Mutational analysis of a minibinder against a YbaK domain protein

The target was a YbaK/aminoacyl-tRNA synthetase-associated domain-containing protein from Streptomyces.

Target sequence: MRGHPASEAAKCIVLRVKVDRRTTRHVLAVVPGDRRVDLAAVRALFAARYAGFSDPETAERLARAAPGTVLPFSFDPGLELVADPDVVARPRLYFNAARLDRSLLISGADYERLAKPRIERIAAPAPG

Starting minibinder sequence: MTEFDTYFNMLKFLLKNSDREDMKIVLSLFMQVIKGYAKDKNYKLTKSEKKQLRELRKKIIKKQ

The two are predicted to dock like this:
Amino acid sequence: MRGHPASEAAKCIVLRVKVDRRTTRHVLAVVPGDRRVDLAAVRALFAARYAGFSDPETAERLARAAPGTVLPFSFDPGLELVADPDVVARPRLYFNAARLDRSLLISGADYERLAKPRIERIAAPAPG
Amino acid sequence: MTEFDTYFNMLKFLLKNSDREDMKIVLSLFMQVIKGYAKDKNYKLTKSEKKQLRELRKKIIKKQ
């Protein structure tokens, strides 16, 4: 479907992070498309009891996006935007919006300037 | 329609938080998002929606 390496894609995942019994935070994690989110790293980052994927309904509400249309931007103060440094370091960064047949392209530097993510090592190492 | 309003509001938010040079990048990017949404959903933008996009584009170009 896409005409670019997965390593150049921005994979956007909404996480639920339970810091403690009364505090839940939501994170829009942005990692390279060929990498998984390192949930243990996310849990440690927030000193949390739990980090996992948000349910789809919560993800859609916070990301203000229909299914399959989550962009690597946060438009909700309750959704913290965190990007892996390897995302913003890419000279070419691709992401899909609205399930297009083609990806949208910006540089990682432009993405960082426009989206203003918190930069943290949250992508697991690439397999092999 | 709700999805258009969502993407249009996202566009306006990013424009408000961008400097002059970045506004063109944001506009180009989100015009593609909105057009892609419309194509993917087989959705024809209304006359009002098209007008909103045209007026916003004109404002950004005139700031040059």
């Amino acid at each position: 479907m896409r005409g670019h390496p997965a390593s150049e894609a921005a994979k956007c995942i909404v996480l639920r992070v339970k810091v403690d019994r009364r505090t839940t935070r939501h994170v829009l994690a942005v990692v390279p498309g060929d990498r998984r989110v390192d949930l243990a790293a996310v849990r440690a980052l927030f000193a949390a009891r739990y980090a996992g994927f948000s349910d789809p309904e919560t993800a859609e509400r916070l990301a203000r996006a229909a299914p399959g249309t989550v962009l690597p931007f946060s438009f909700d103060p309750g959704l913290e935007l965190v990007a892996d440094p390897d995302v913003v370091a890419r000279p070419r960064l691709y992401f899909n919006a609205a399930r297009l047949d083609r990806s949208l392209l910006i540089s990682g530097a432009d993405y960082e300037r426009l989206a203003k993510p918190r930069i943290e090592r949250i992508a697991a190492p690439a397999p092999g | 329609m709700t999805e258009f309003d969502t993407y249009f509001n996202m566009l306006k938010f990013l424009l408000k938080n961008s400097d002059r040079e970045d506004m063109k990048i944001v506009l180009s990017l989100f015009m593609q998002v909105i057009k892609g949404y419309a194509k993917d959903k087989n959705y024809k933008l209304t006359k009002s929606e098209k007008k909103q996009l045209r007026e916003l584009r004109k404002k950004i170009i005139k700031k040059q």

All structures were computed, and every statement about binding is a prediction drawn from a modelled interface, not a measurement.

When Glu3Tyr, Leu14Phe and Ile25Val were made in the starting binder, the first working design, it was predicted to bind worse. Leu14 had lain against target Phe73 and Phe75, while Ile25 only grazed the target and Glu3 had no stable partner. A bulkier ring at 14 may have crowded the aromatic pair, but the mutant could not be placed reliably.

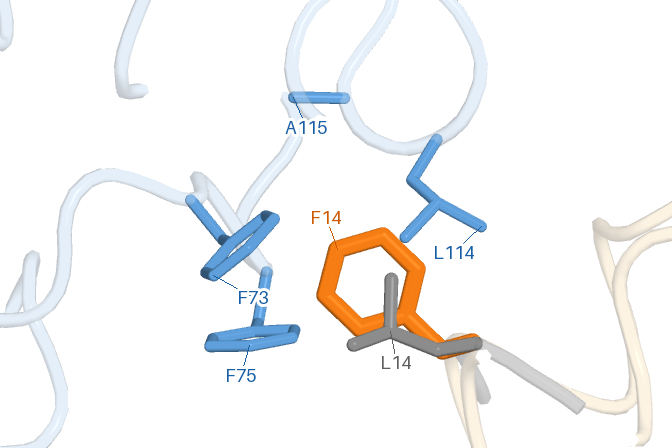
Leu14Phe near target Phe73 and Phe75, with the old side chain gray, the new one orange and target residues blue. Only one of the repeated predictions is pictured each time, with dashes for its possible hydrogen bonds; the text follows the consensus of the predictions, so the two can differ.

The binder was next changed by Val26Glu, Phe30Tyr and Asp40Gln, and predicted binding declined. Val26 had touched target Leu114, Phe30 target Leu71, and Asp40 target Arg99. No dependable pose emerged, possibly because a carboxylate and a hydroxyl were costly to bury against leucines.

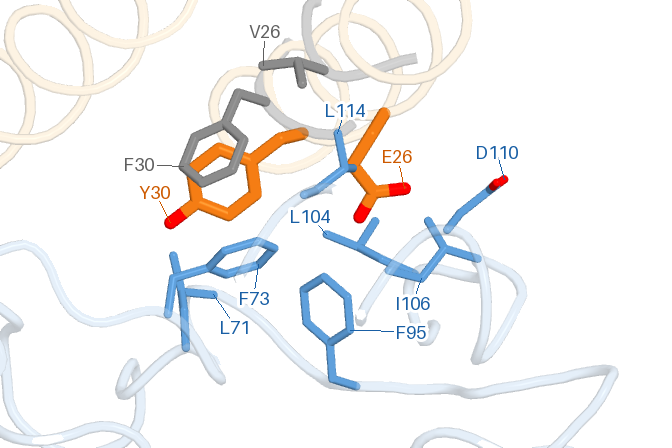
Phe30Tyr and Val26Glu overlaid on the earlier pose, near target Leu71, Phe73 and Leu114.

The Leu14Arg, Leu29Arg, Gln32Asn mutant looked like a weaker binder in the model. Leu29 had sat among target Phe73, Phe95, Leu104 and Ile106, with Gln32 also against Leu104. This hydrophobic cluster would offer an arginine little to compensate its charge, although the uncertain pose left that explanation untested.

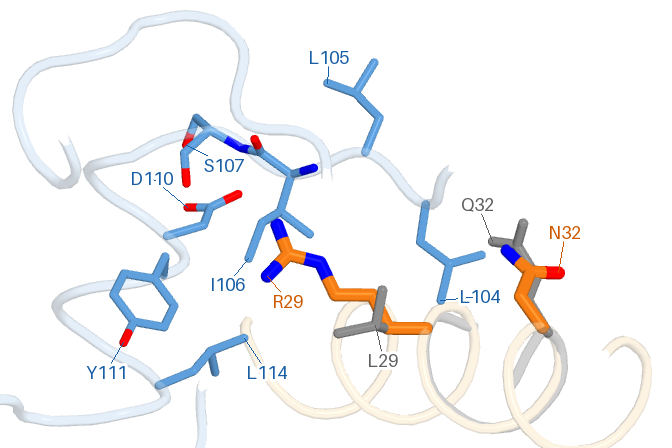
Leu29Arg and Gln32Asn overlaid on the earlier pose, near target Leu104 and Ile106.

The affinity predicted with Phe13Tyr, Leu14Phe and Ile25Thr trailed that of the working design. Phe13 and Leu14 had both rested on target Phe75, and both were enlarged. As with the earlier Phe14 mutant, no reliable complex was obtained, though accompanying mutations again prevented blaming that residue.

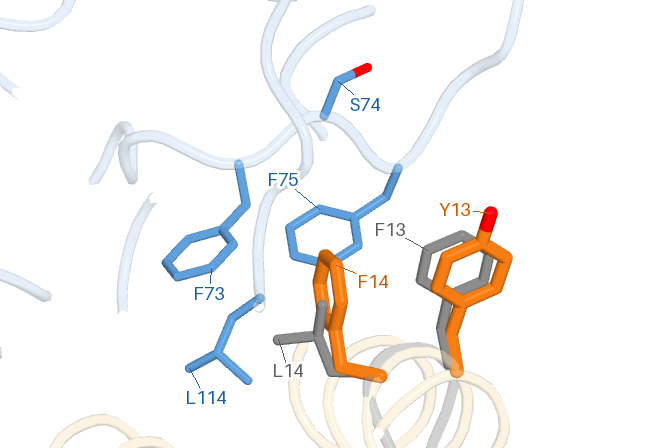
Leu14Phe and Phe13Tyr overlaid on the earlier pose, near target Phe73 and Phe75.

With Glu3Asp, Asp22Asn and Gln32Ser, predicted affinity worsened. Asp22 had formed a salt bridge with target Arg113, which neutral asparagine cannot do, and serine offered less reach toward target Leu104. Either loss might have mattered, but the mutant's placement was uncertain.

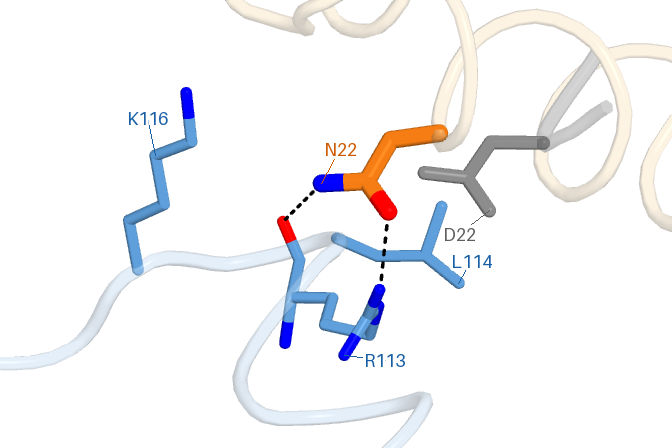
Asp22Asn near target Arg113, Leu114 and Lys116.

A mutant carrying Tyr7His, Met10Lys and Asp40Leu was predicted to bind more strongly and became the working design. Lys10 kept methionine's contacts with target Arg64 and Phe75 and added a hydrogen bond to the Arg64 backbone, as suits a long chain with a polar tip. Leu40 met target Leu100 in place of Arg99, while His7 gave up tyrosine's marginal contacts. Along the second helix, Phe30, Val33 and Tyr37 gained target Phe73, Leu71 and Thr69, respectively. The benefit could not be assigned to one mutation.

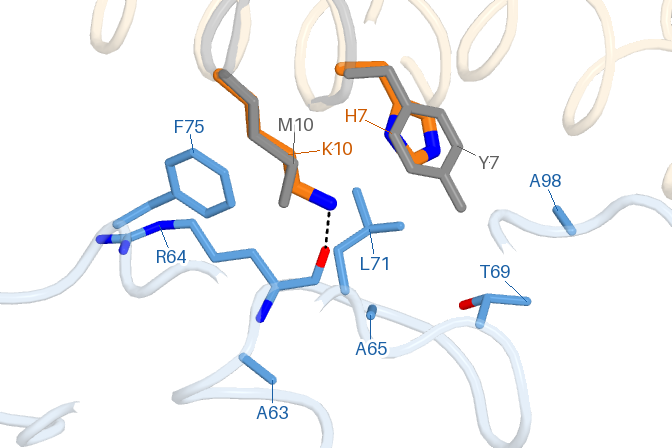
Met10Lys and Tyr7His near target Arg64, Leu71 and Phe75.

When Thr6Ile, His7Tyr and Lys10Met were introduced, the binder was expected to bind worse. Met10 preserved the packing but lost the hydrogen bond to target Arg64, and Ile6 and Tyr7 only brushed the surface. The recently gained contacts of binder Val33 and Tyr37 also disappeared, suggesting a looser fit.

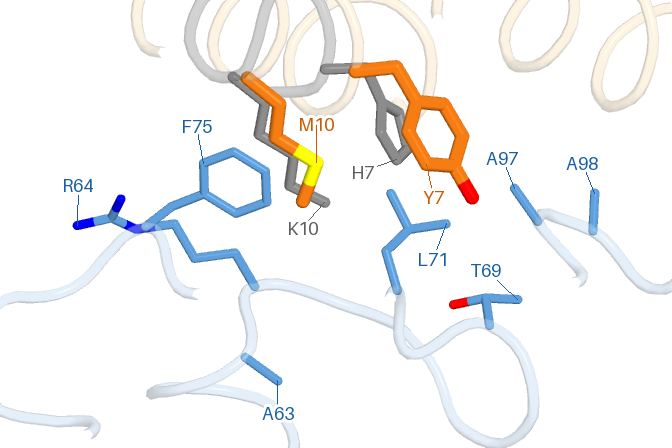
Lys10Met and His7Tyr near target Arg64, Leu71 and Phe75.

Changing the working design by Thr6Ile, His7Tyr and Ile61Leu also brought a predicted decline. Ile6, like threonine, only skimmed target Arg64, Tyr7 grazed target Thr69, and position 61 made no stable contact. These contacts did not explain the result.

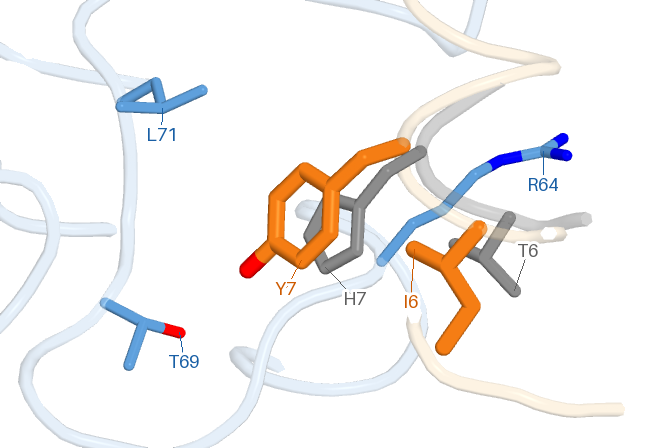
His7Tyr and Thr6Ile near target Arg64, Thr69 and Leu71.

The Leu14Asp, Gln32Val, Val33Tyr mutant appeared neither better nor worse in the model and was not retained. It bound in a different pose. Asp14 exchanged the target's aromatic pair for a backbone hydrogen bond with target Lys116. Val32 moved from target Leu104 to Leu71, Arg99 and Leu100, while Tyr33 reached target Ala63 and Phe75 and hydrogen-bonded to Arg64. The new contacts may have offset the losses, so the tie said little about tolerance in the previous pose.

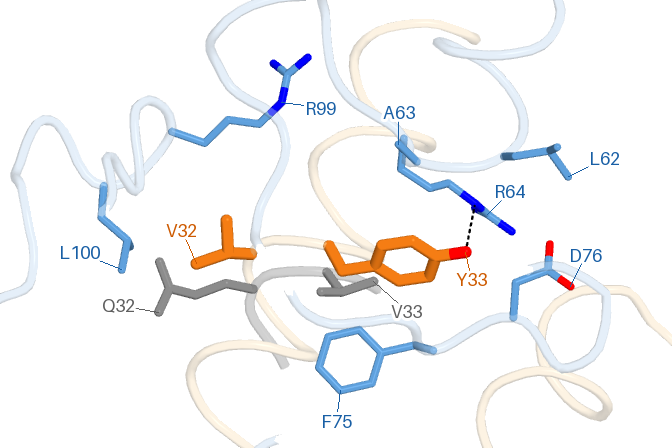
Val33Tyr and Gln32Val near target Arg64, Phe75 and Leu100, with the old binder overlaid on the new pose.

The affinity computed for Leu14Phe, Tyr37Asn and Leu40Ala fell far below that of the working design. Besides enlarging position 14, this mutant shortened the side chains that had reached target Thr69 and Leu100. Lost packing was a plausible cause, but no trustworthy pose was found.

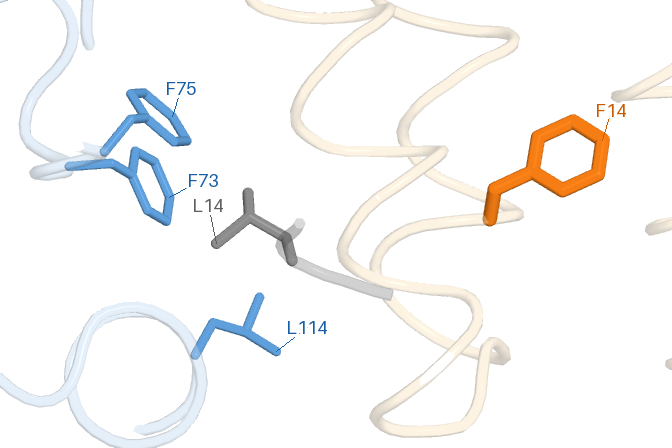
Leu14Phe overlaid on the earlier pose, near target Phe73, Phe75 and Leu114.

With Lys10Asp, Tyr37Asn and Leu40Trp, predicted affinity worsened sharply, again without a reliable pose. Aspartate could neither donate lysine's hydrogen bond to the target Arg64 backbone nor offer a long aliphatic chain to Phi-rich surroundings such as target Phe75. The shortened residue 37 and enlarged residue 40 may also have contributed.

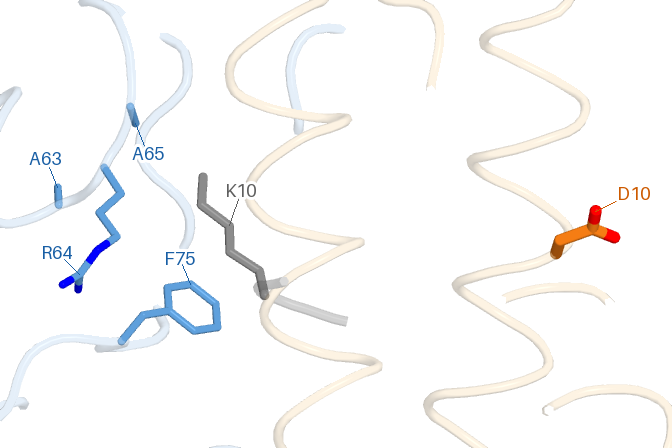
Lys10Asp overlaid on the earlier pose, near target Arg64 and Phe75.

A mutant carrying Phe13Lys, Leu40Ala and Lys41Arg was predicted to bind far more weakly. Phe13 had covered target Phe75 and Leu40 had met target Leu100, whereas Lys41 had no stable partner. Removing two hydrophobic contacts could account for the decline, although the complex was too uncertain to show this.

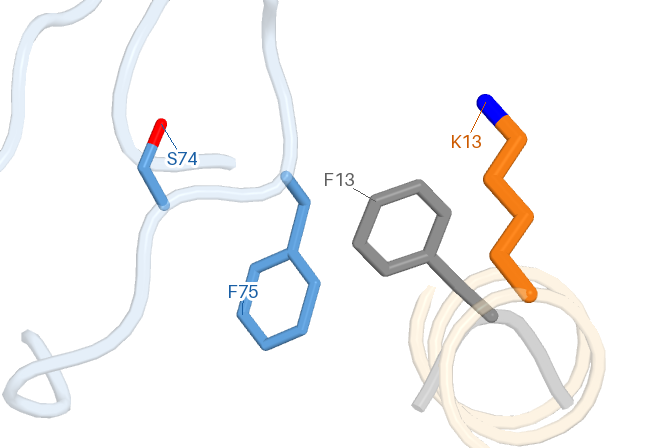
Phe13Lys overlaid on the earlier pose, near target Ser74 and Phe75.

When Thr6Ile, Lys10Met and Leu40Asp were combined, the binder was predicted to bind far better, and this mutant became the working design. The pose shifted. Ile6 now packed against target Ala65, Ala66, Thr69 and Leu71, and Met10 settled among target Leu71, Phe73, Phe75 and Phe95, a hydrophobic setting suited to its flexible, uncharged chain. Binder Asp40 and Glu3 each formed salt bridges with target Arg99 and Arg102, although Asp40 also lay near the like charge of target Asp101. Binder Leu14 traded target Phe75 for Leu114, and Asn17 lost its hydrogen bond to target Lys116. Ile6 and Met10 had fared worse together when accompanied by Tyr7 and Leu40, so their value apparently depended on His7, Asp40 or both.

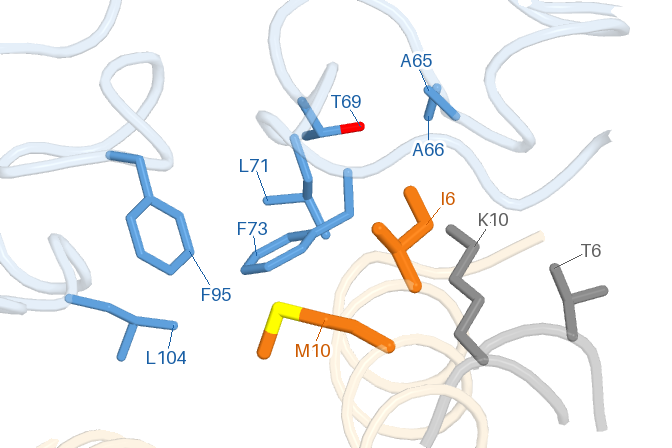
Lys10Met and Thr6Ile near target Ala65, Leu71, Phe73 and Phe95.

The changes Phe13Leu, Ser18Gln and Asp40Glu produced a large predicted decline. Leu13 still touched target Phe75, and Gln18 added hydrogen bonds to target Lys116 and the Leu114 backbone. However, the pose moved, Glu40 merely rested against target Arg99, and the salt bridges from binder positions 3 and 40 vanished, as did the contact of Ile6 with target Leu71. Conserving the charge at 40 was thus not enough to preserve the network in this mutant.

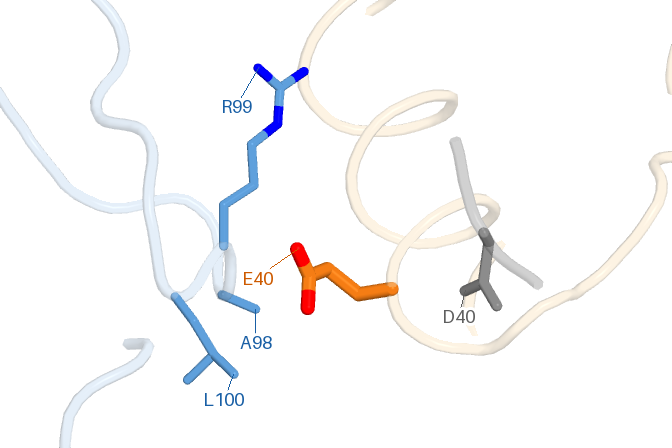
Asp40Glu near target Arg99 and Leu100, with the old binder overlaid on the new pose.

The Met10Tyr, Asp22Tyr, Tyr37Arg mutant looked like a far weaker binder in the model and had no dependable pose. A rigid ring may have fitted poorly in the Met10 pocket. The mutant also removed the acid paired with target Arg113 and put a positive charge where Tyr37 had lain against target Arg102.

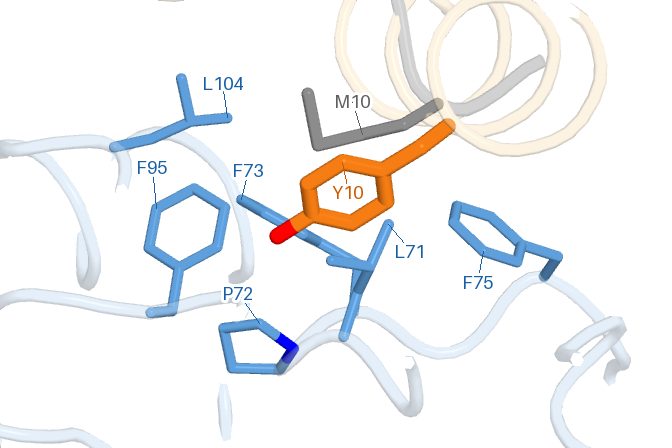
Met10Tyr overlaid on the earlier pose, near target Leu71, Phe73, Phe75 and Phe95.

The affinity predicted with His7Phe, Phe8Met and Arg20Lys roughly equalled that of the working design, which was kept. Phe7 replaced histidine's hydrogen bond to target Asn96 with packing against target Ala97 and Leu104, while positions 8 and 20 made no stable contact. Binder Glu3 lost its bridge to target Arg99, but Gly36 gained a backbone hydrogen bond with target Arg102. These exchanges seemed to balance.

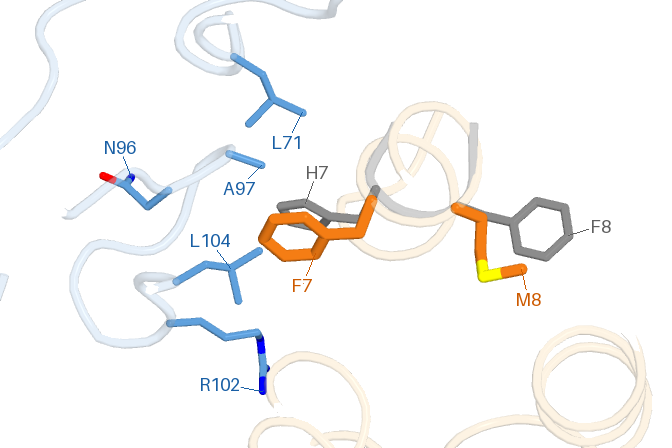
His7Phe and Phe8Met, shown with target Asn96, Ala97 and Leu104.

With His7Tyr, Met10Asn and Ser18Ala, predicted affinity worsened greatly. The pose shifted, and Asn10 hydrogen-bonded to the target Arg64 backbone, retaining only Phe75 from the pocket that methionine had filled. Tyr7 touched target Ala66 instead of Asn96, Ala18 contributed little, and the Glu3 salt bridges were lost. A short polar residue at 10 was probably unable to hold the binder in place.

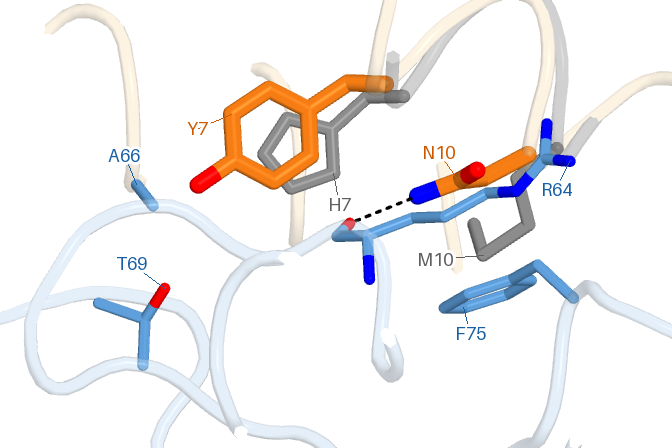
Met10Asn and His7Tyr near target Arg64, Ala66 and Phe75, with the old binder overlaid on the new pose.

A mutant carrying Leu14Asn, Ile25Asp and Tyr37His was predicted to bind far more weakly. Asp25 gained a salt bridge with target Arg113 but lost isoleucine's packing against target Ile106 and Asp110. Asn14 only grazed target Phe73, and His37 left target Arg102. In the displaced pose, Glu3 lost its salt bridges and Ile6 no longer met target Leu71. The new ion pair apparently could not repay these losses.

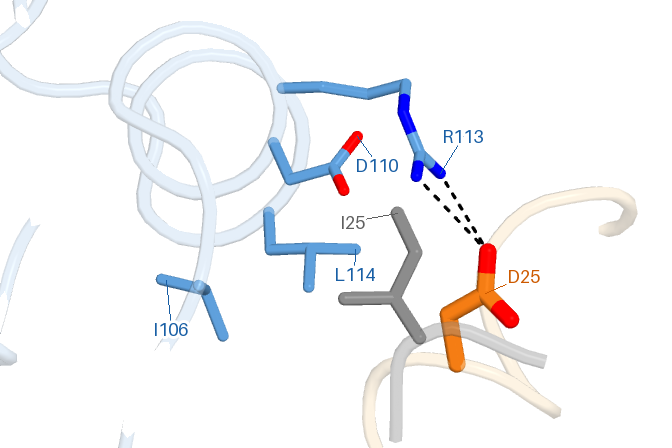
Ile25Asp near target Ile106, Asp110, Arg113 and Leu114.

The best design overall was therefore the one obtained with Thr6Ile, Lys10Met and Leu40Asp. Because two of those mutations restored original residues, it differed from the start only by Thr6Ile and Tyr7His, yet it was predicted to bind far better, with a confidently modelled interface.

Final minibinder sequence: MTEFDIHFNMLKFLLKNSDREDMKIVLSLFMQVIKGYAKDKNYKLTKSEKKQLRELRKKIIKKQ

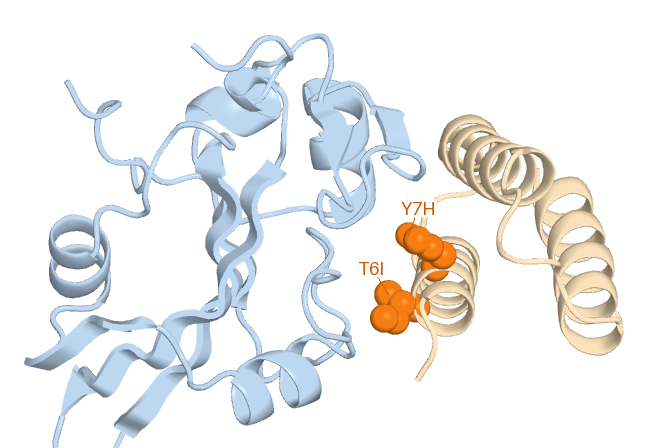
The final complex, with the target pale blue, the binder pale orange and side chains differing from the start as orange spheres.

Taken together, the predictions favored hydrophobic coverage of target Leu71, Phe73, Phe75 and Phe95 by binder Ile6, Met10, Phe13 and Leu14, extended by Ile25, Leu29 and Val33 toward target Leu114, Ile106 and Leu104. Around this core, they favored acids facing the target's arginines, with Glu3 and Asp40 at Arg99 and Arg102, and Glu21 and Asp22 at Arg113. Binder Gln32 hydrogen-bonded to the target Leu105 backbone, and Tyr37 lay against target Arg102. Position 7 accepted histidine or phenylalanine, whereas every mutant restoring tyrosine fared worse. Although mutations were never tested singly, the predictions argued against short polar residues or tyrosine at 10, phenylalanine at 14, charge at 13 or 29, and shortening at 37. They also disfavored gaining peripheral polar contacts at the expense of the pose that joined the hydrophobic core to the salt bridges.